The surface this nanobody covers on the bacterial enamine deaminase RidA is a short stretch of helix, where charged side chains sit beside leucines, together with neighbouring loops that offer acidic and nonpolar groups. All the structures and binding effects described here come from computation rather than measurement.

The target sequence is: MDKPEFFLTPGYGEKLRDLLHYSQAVKIGNRVEISGQGGWNDDLEIPTSLEDEIAQAFRNVERTLAAAGAGWEHVVHVNSYHVGGFPPAVNETMSKLYRHYMPDHAPIWTQVGVEALGLPTMHVEIRVTAILA

The starting nanobody is: EVQLVESGGGVVQPGGSLRLSCAASGFTVSNAVMYWYRQAAGIERELIARILRDGGIKYVDSVKGRFTISRDNSENTMYLQMNSLRAEDTGLYYCAAVTLDPRAGTIKDYWGQGTLVTVSS

Residues are numbered sequentially along each chain, not by an antibody scheme. The binder's CDR1 and CDR2 gather around Asp18 and Leu19 of the target helix, while CDR3 reaches from that helix to the target's loop residues Leu44, Leu119 and Pro120. Each variant is built on the best design so far and compared with it.

The first variant pairs Thr99Phe with Thr106Asp in CDR3. Binder Thr99 only grazes target Leu19, and Thr106 rests against target Pro120. Predicted binding is stronger, and both mutations are carried forward. The new residues keep much the same contacts, while binder Ile107 loses its packing against target Leu16. These contacts do not explain the gain, and neither mutation can be credited alone.

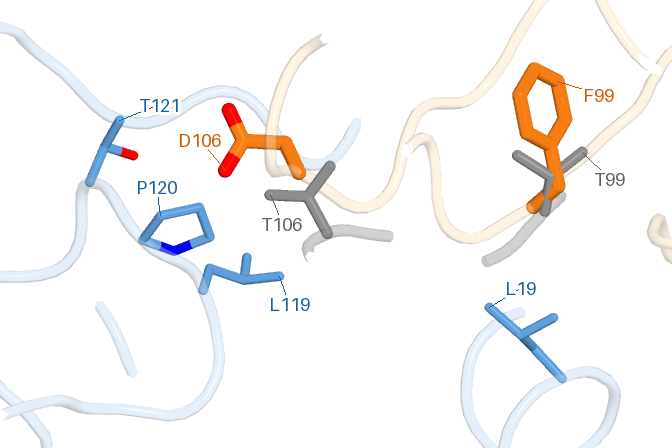
Thr99Phe and Thr106Asp, with old side chains in gray, new ones in orange, and target Leu19, Leu119, Pro120 and Thr121 in blue. The close-ups each come from a single predicted structure, whose polar contacts are dashed; a bond that most other predictions lack is treated as absent in the text.

In CDR2, Leu52Tyr replaces a leucine that lies against target Asp18. The result is a predicted loss. Tyrosine still packs against Asp18, so the cause is not obvious, though a flat ring may fit here less well than a compact, branched side chain.

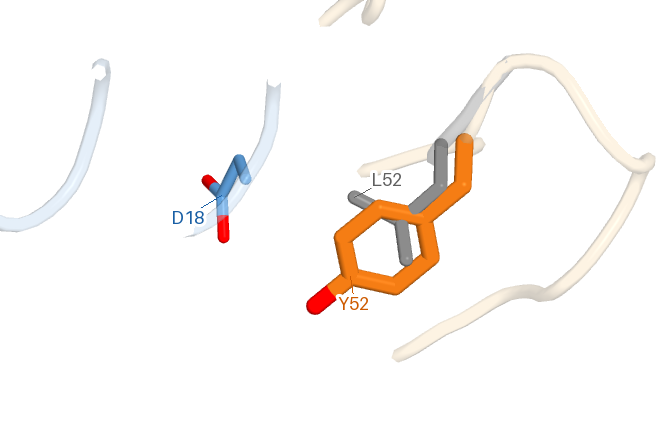
Leu52Tyr beside target Asp18.

Arg50Met, also in CDR2, changes an arginine that forms a salt bridge with target Asp18 but lies near the positive charge of target Arg17. Predicted binding is far weaker, and the variant cannot be placed reliably on the target. Methionine is long but uncharged, which suggests that the salt bridge is worth much more than any relief from repulsion.

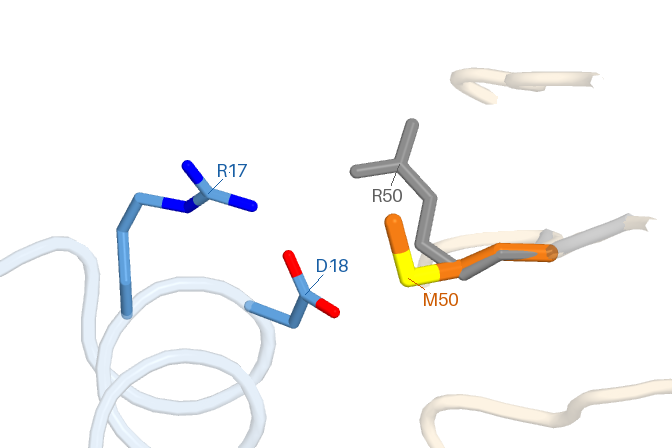
Arg50Met overlaid on the earlier design's pose, with target Arg17 and Asp18.

Val33Arg in CDR1 comes together with Gly105Ile in CDR3. The valine nestles against target Asp18 and Leu19, and the glycine just brushes target Pro120. This variant is far inferior by the score and yields no trustworthy model of the complex. Arginine may be too large for the valine's space despite the nearby acid, or the loop may need glycine's flexibility; the pair cannot tell us which.

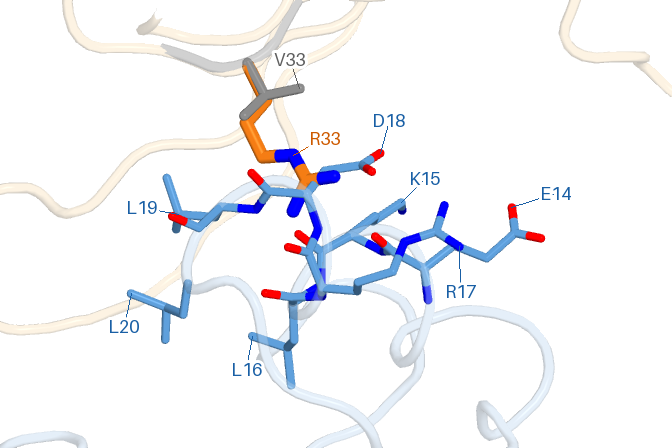
Val33Arg on the earlier design's pose, against the target helix from Glu14 to Leu20.

Tyr35Trp alters the CDR1 residue that hydrogen-bonds to target Asp18. Predicted binding is sharply reduced, leaving the bound arrangement uncertain. Tryptophan both removes the hydroxyl and adds a larger rigid ring, and that bulk may be hard to accommodate beside the helix.

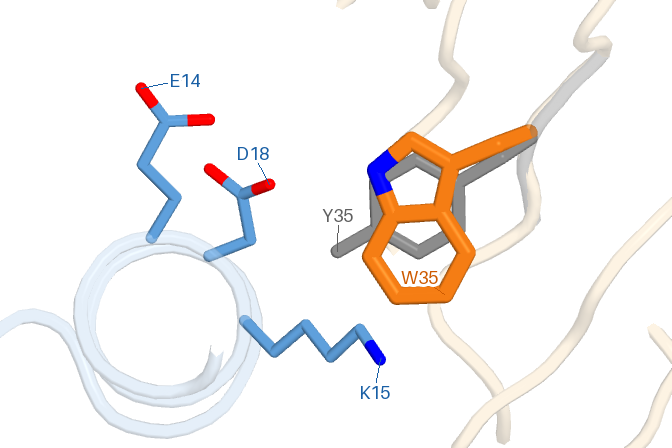
Tyr35Trp superimposed on the earlier design's pose, near target Glu14, Lys15 and Asp18.

Back in CDR3, Asp106Leu puts a hydrophobic side chain where aspartate rests on target Pro120. Predicted binding is weaker. Leucine only skims target Leu119 and Pro120, although binder Ile107 regains its contact with target Leu16. Nonpolar neighbours apparently do little for a leucine that does not settle against them.

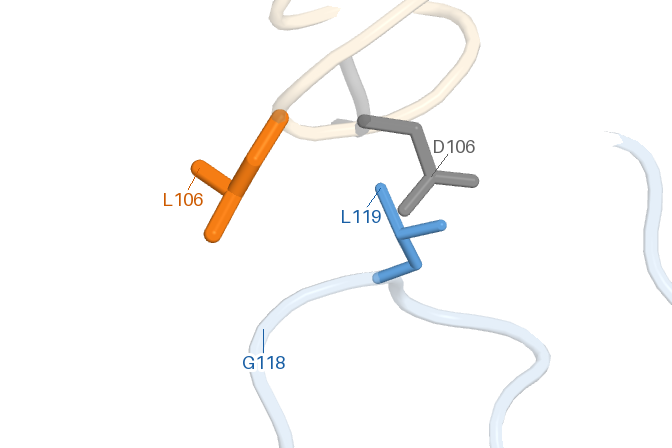
Asp106Leu near target Gly118 and Leu119, with the earlier binder laid onto the new pose.

Tyr35Lys exchanges the CDR1 tyrosine, a hydrogen-bond partner of target Asp18, for a flexible, positive side chain. Predicted binding is essentially unchanged, and the tyrosine stays. Lysine finds no lasting contact, and binder Asp109 stops packing against target Lys15 and Asp43. The tyrosine's hydrogen bond thus seems dispensable, perhaps because a positive charge near target Glu14 and Asp18 compensates. This makes bulk the likelier problem with tryptophan.

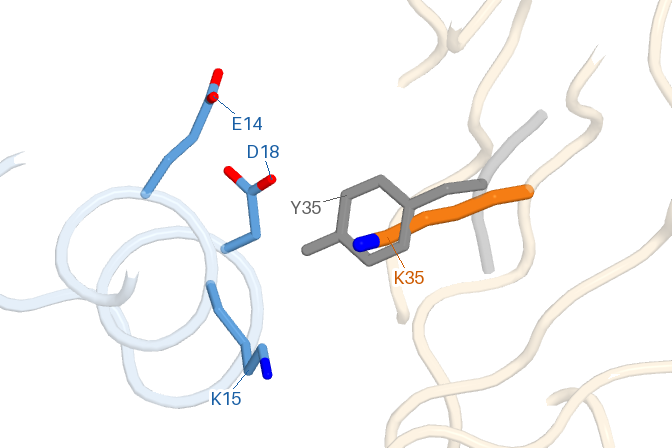
Tyr35Lys with target Glu14, Lys15 and Asp18.

Phe99Tyr adds a hydroxyl to a CDR3 ring that has only glancing contact with target Leu19. The two designs are about level by the score, so phenylalanine is retained. Tyrosine makes no persistent contact with the target, as might be expected at a peripheral position that tolerates either ring.

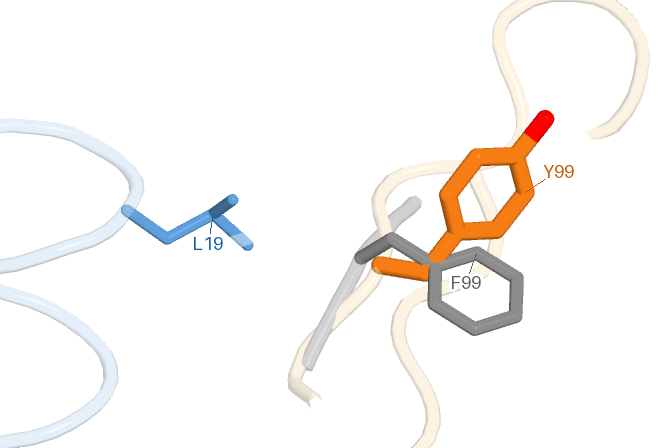
Phe99Tyr near target Leu19.

With Asp106Met, the CDR3 aspartate lying against target Pro120 becomes a longer, pliable, nonpolar residue. Predicted binding is reduced. Methionine has no stable partner on the target, and binder Ile107 loses its packing against target Leu119. As with leucine, a greasy side chain seems to seat this part of the loop less well.

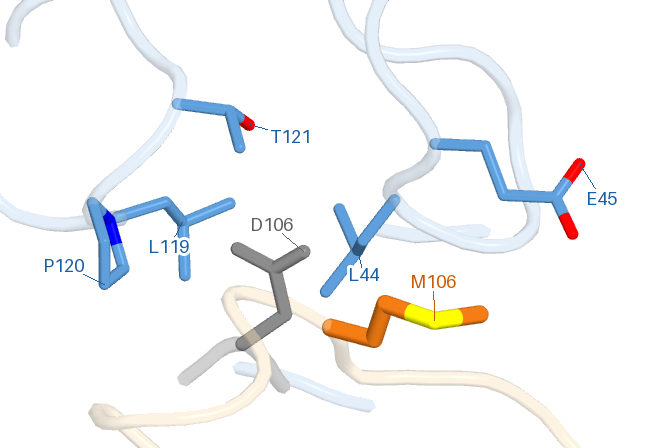
Asp106Met among target Leu44, Glu45, Leu119, Pro120 and Thr121.

Leu52Asn swaps the CDR2 leucine that leans on target Asp18 for a polar residue of similar shape. A large predicted loss follows, with no dependable placement of the binder. An amide could in principle hydrogen-bond to aspartate, but leucine's nonpolar surface probably matters more, perhaps by sheltering the salt bridge between binder Arg50 and target Asp18 from water.

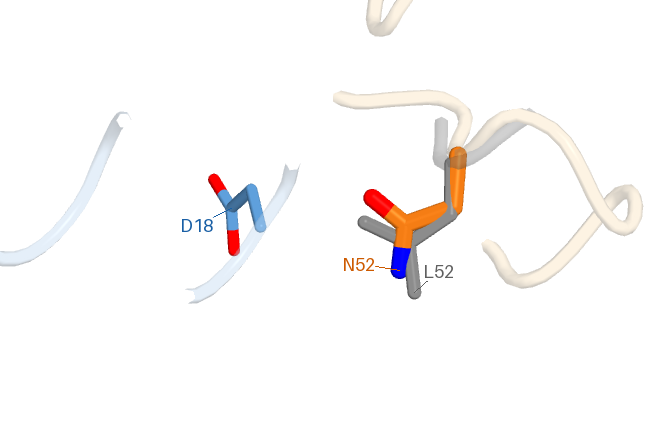
Leu52Asn next to target Asp18.

The next variant combines Tyr35Asp with Leu52Asn, changing both the CDR1 hydrogen bond to target Asp18 and the CDR2 packing against it. Predicted binding is much weaker, and no convincing complex emerges. A new acid near Asp18 could be repelled, but Leu52Asn alone already causes a large loss, so the aspartate's share is unknown.

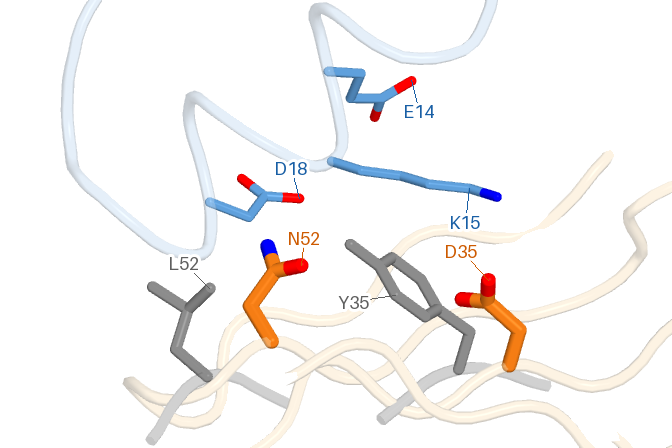
Tyr35Asp and Leu52Asn with target Glu14, Lys15 and Asp18.

Val33Trp in CDR1 is paired with Asp109Glu in CDR3. The valine touches target Asp18 and Leu19; the aspartate forms a salt bridge with target Lys15 while pressing against the like-charged target Asp43. By the score, the pair is greatly inferior, and its contacts cannot be assigned with confidence. Crowding at position 33 would fit both this variant and the one containing Val33Arg, though neither isolates that effect.

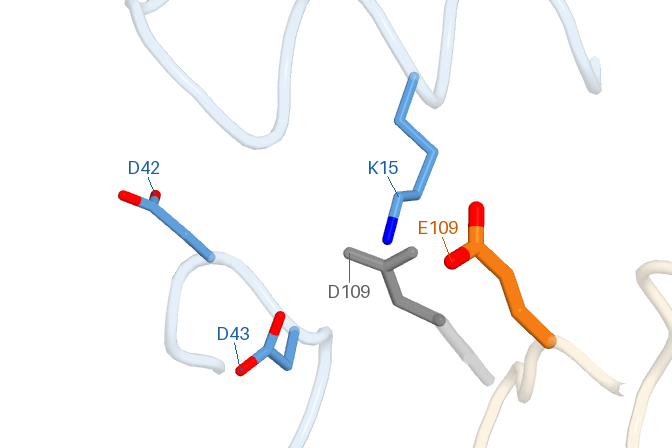
Asp109Glu near target Lys15, Asp42 and Asp43.

Leu52Phe brings a purely nonpolar ring to the CDR2 site where leucine meets target Asp18. Predicted binding is weaker, even though phenylalanine keeps that contact and binder Tyr35 now packs against Asp18 too. Both aromatic replacements cost less than asparagine, suggesting that hydrophobic surface matters most here and leucine's shape adds a further advantage.

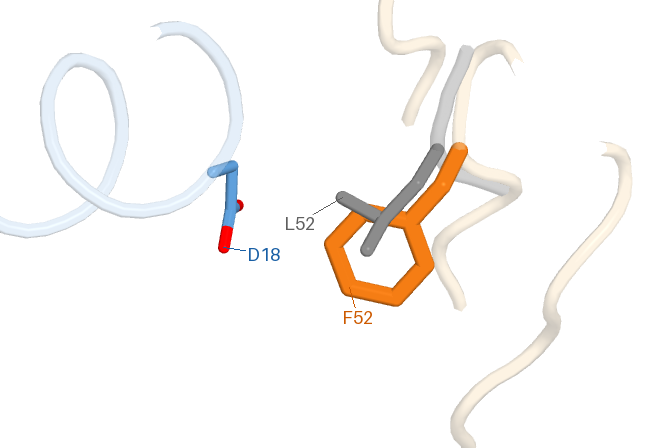
Leu52Phe alongside target Asp18.

Asp109Thr removes a CDR3 charge that attracts target Lys15 and repels target Asp43. Predicted binding is improved, and this becomes the best design so far. Threonine hydrogen-bonds to Lys15, packs against Asp43, and bonds to the Asp43 backbone through both its side chain and its own backbone. The binder's framework residue Trp111 also gains packing and a hydrogen bond with Asp43. A neutral hydroxyl probably lets this segment approach the acidic loop while still engaging the lysine.

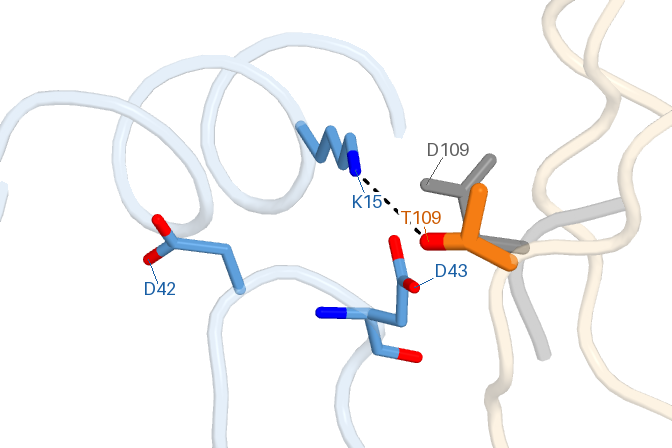
Asp109Thr with target Lys15, Asp42 and Asp43.

On this new background, Asp106Ile places a branched hydrocarbon where the CDR3 aspartate contacts target Pro120. The outcome is a predicted loss. Isoleucine hardly reaches the proline. Like leucine and methionine, it makes poorer contact than aspartate, whose short, charged side chain may better suit the loop's shape or its exposure to water.

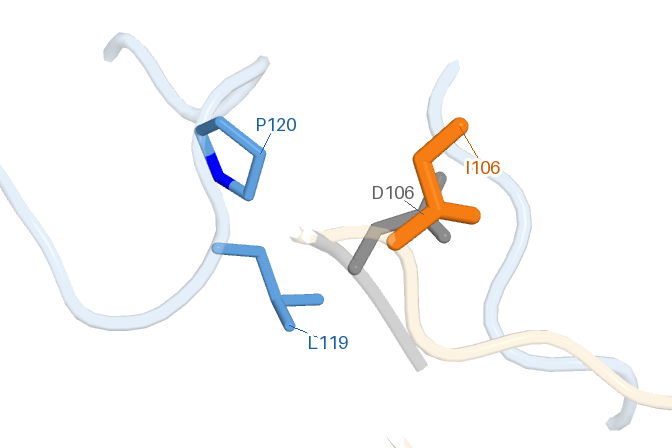
Asp106Ile beside target Leu119 and Pro120.

Leu100Ile shifts the branch point of a CDR3 side chain that by now only lightly touches target Leu19. Predicted binding is stronger, and the mutation is kept. Isoleucine grazes both Leu19 and Leu20 of the target. It may match this hydrophobic patch better, but such faint contacts do not fully account for the gain.

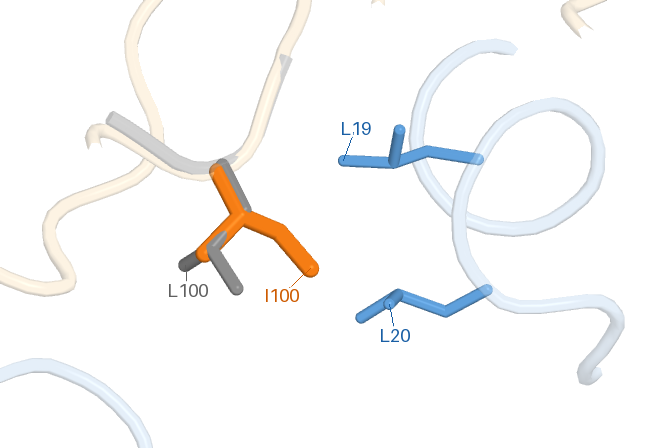
Leu100Ile near target Leu19 and Leu20.

The best design overall carries Thr99Phe, Leu100Ile, Thr106Asp and Asp109Thr, all in CDR3. Its predicted binding is far stronger than that of the start, and its interface is modelled with confidence.

Its sequence is: EVQLVESGGGVVQPGGSLRLSCAASGFTVSNAVMYWYRQAAGIERELIARILRDGGIKYVDSVKGRFTISRDNSENTMYLQMNSLRAEDTGLYYCAAVFIDPRAGDIKTYWGQGTLVTVSS

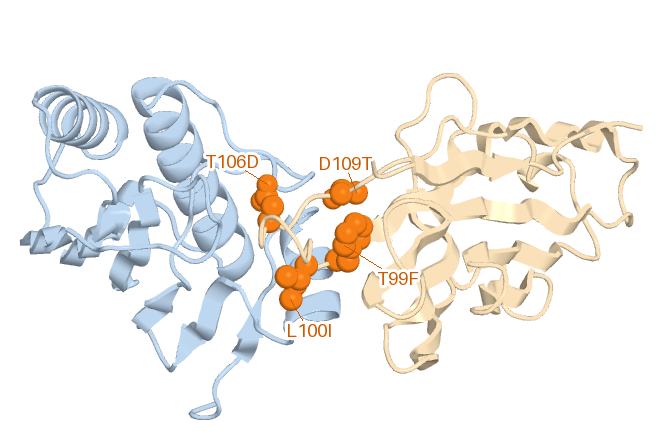
The whole final complex, with the target in pale blue, the binder in pale orange, and side chains that differ from the start as orange spheres.

The predictions favor a binder that surrounds target Asp18 with a positive charge from Arg50 and compact nonpolar side chains from Val33 and Leu52. Binder Tyr35 adds a hydrogen bond, though lysine does about as well there. Binder Arg53 holds the backbone of target Leu19, binder Val98 lies against target Lys15, and binder Ile107 gathers target Leu19, Leu44 and Leu119 into a hydrophobic cluster. Facing target Lys15 and Asp43, a small, neutral hydrogen-bonding residue is preferred at binder position 109, supported by Trp111. Elsewhere in CDR3, the predictions favor aspartate at 106 and isoleucine at 100, and accept either phenylalanine or tyrosine at 99.

They argue against removing the charge at binder position 50, and against asparagine or aromatic rings at 52, tryptophan at 35, hydrophobic residues at 106 and an acid at 109. Large side chains at 33 also look risky, although they appear only alongside other mutations.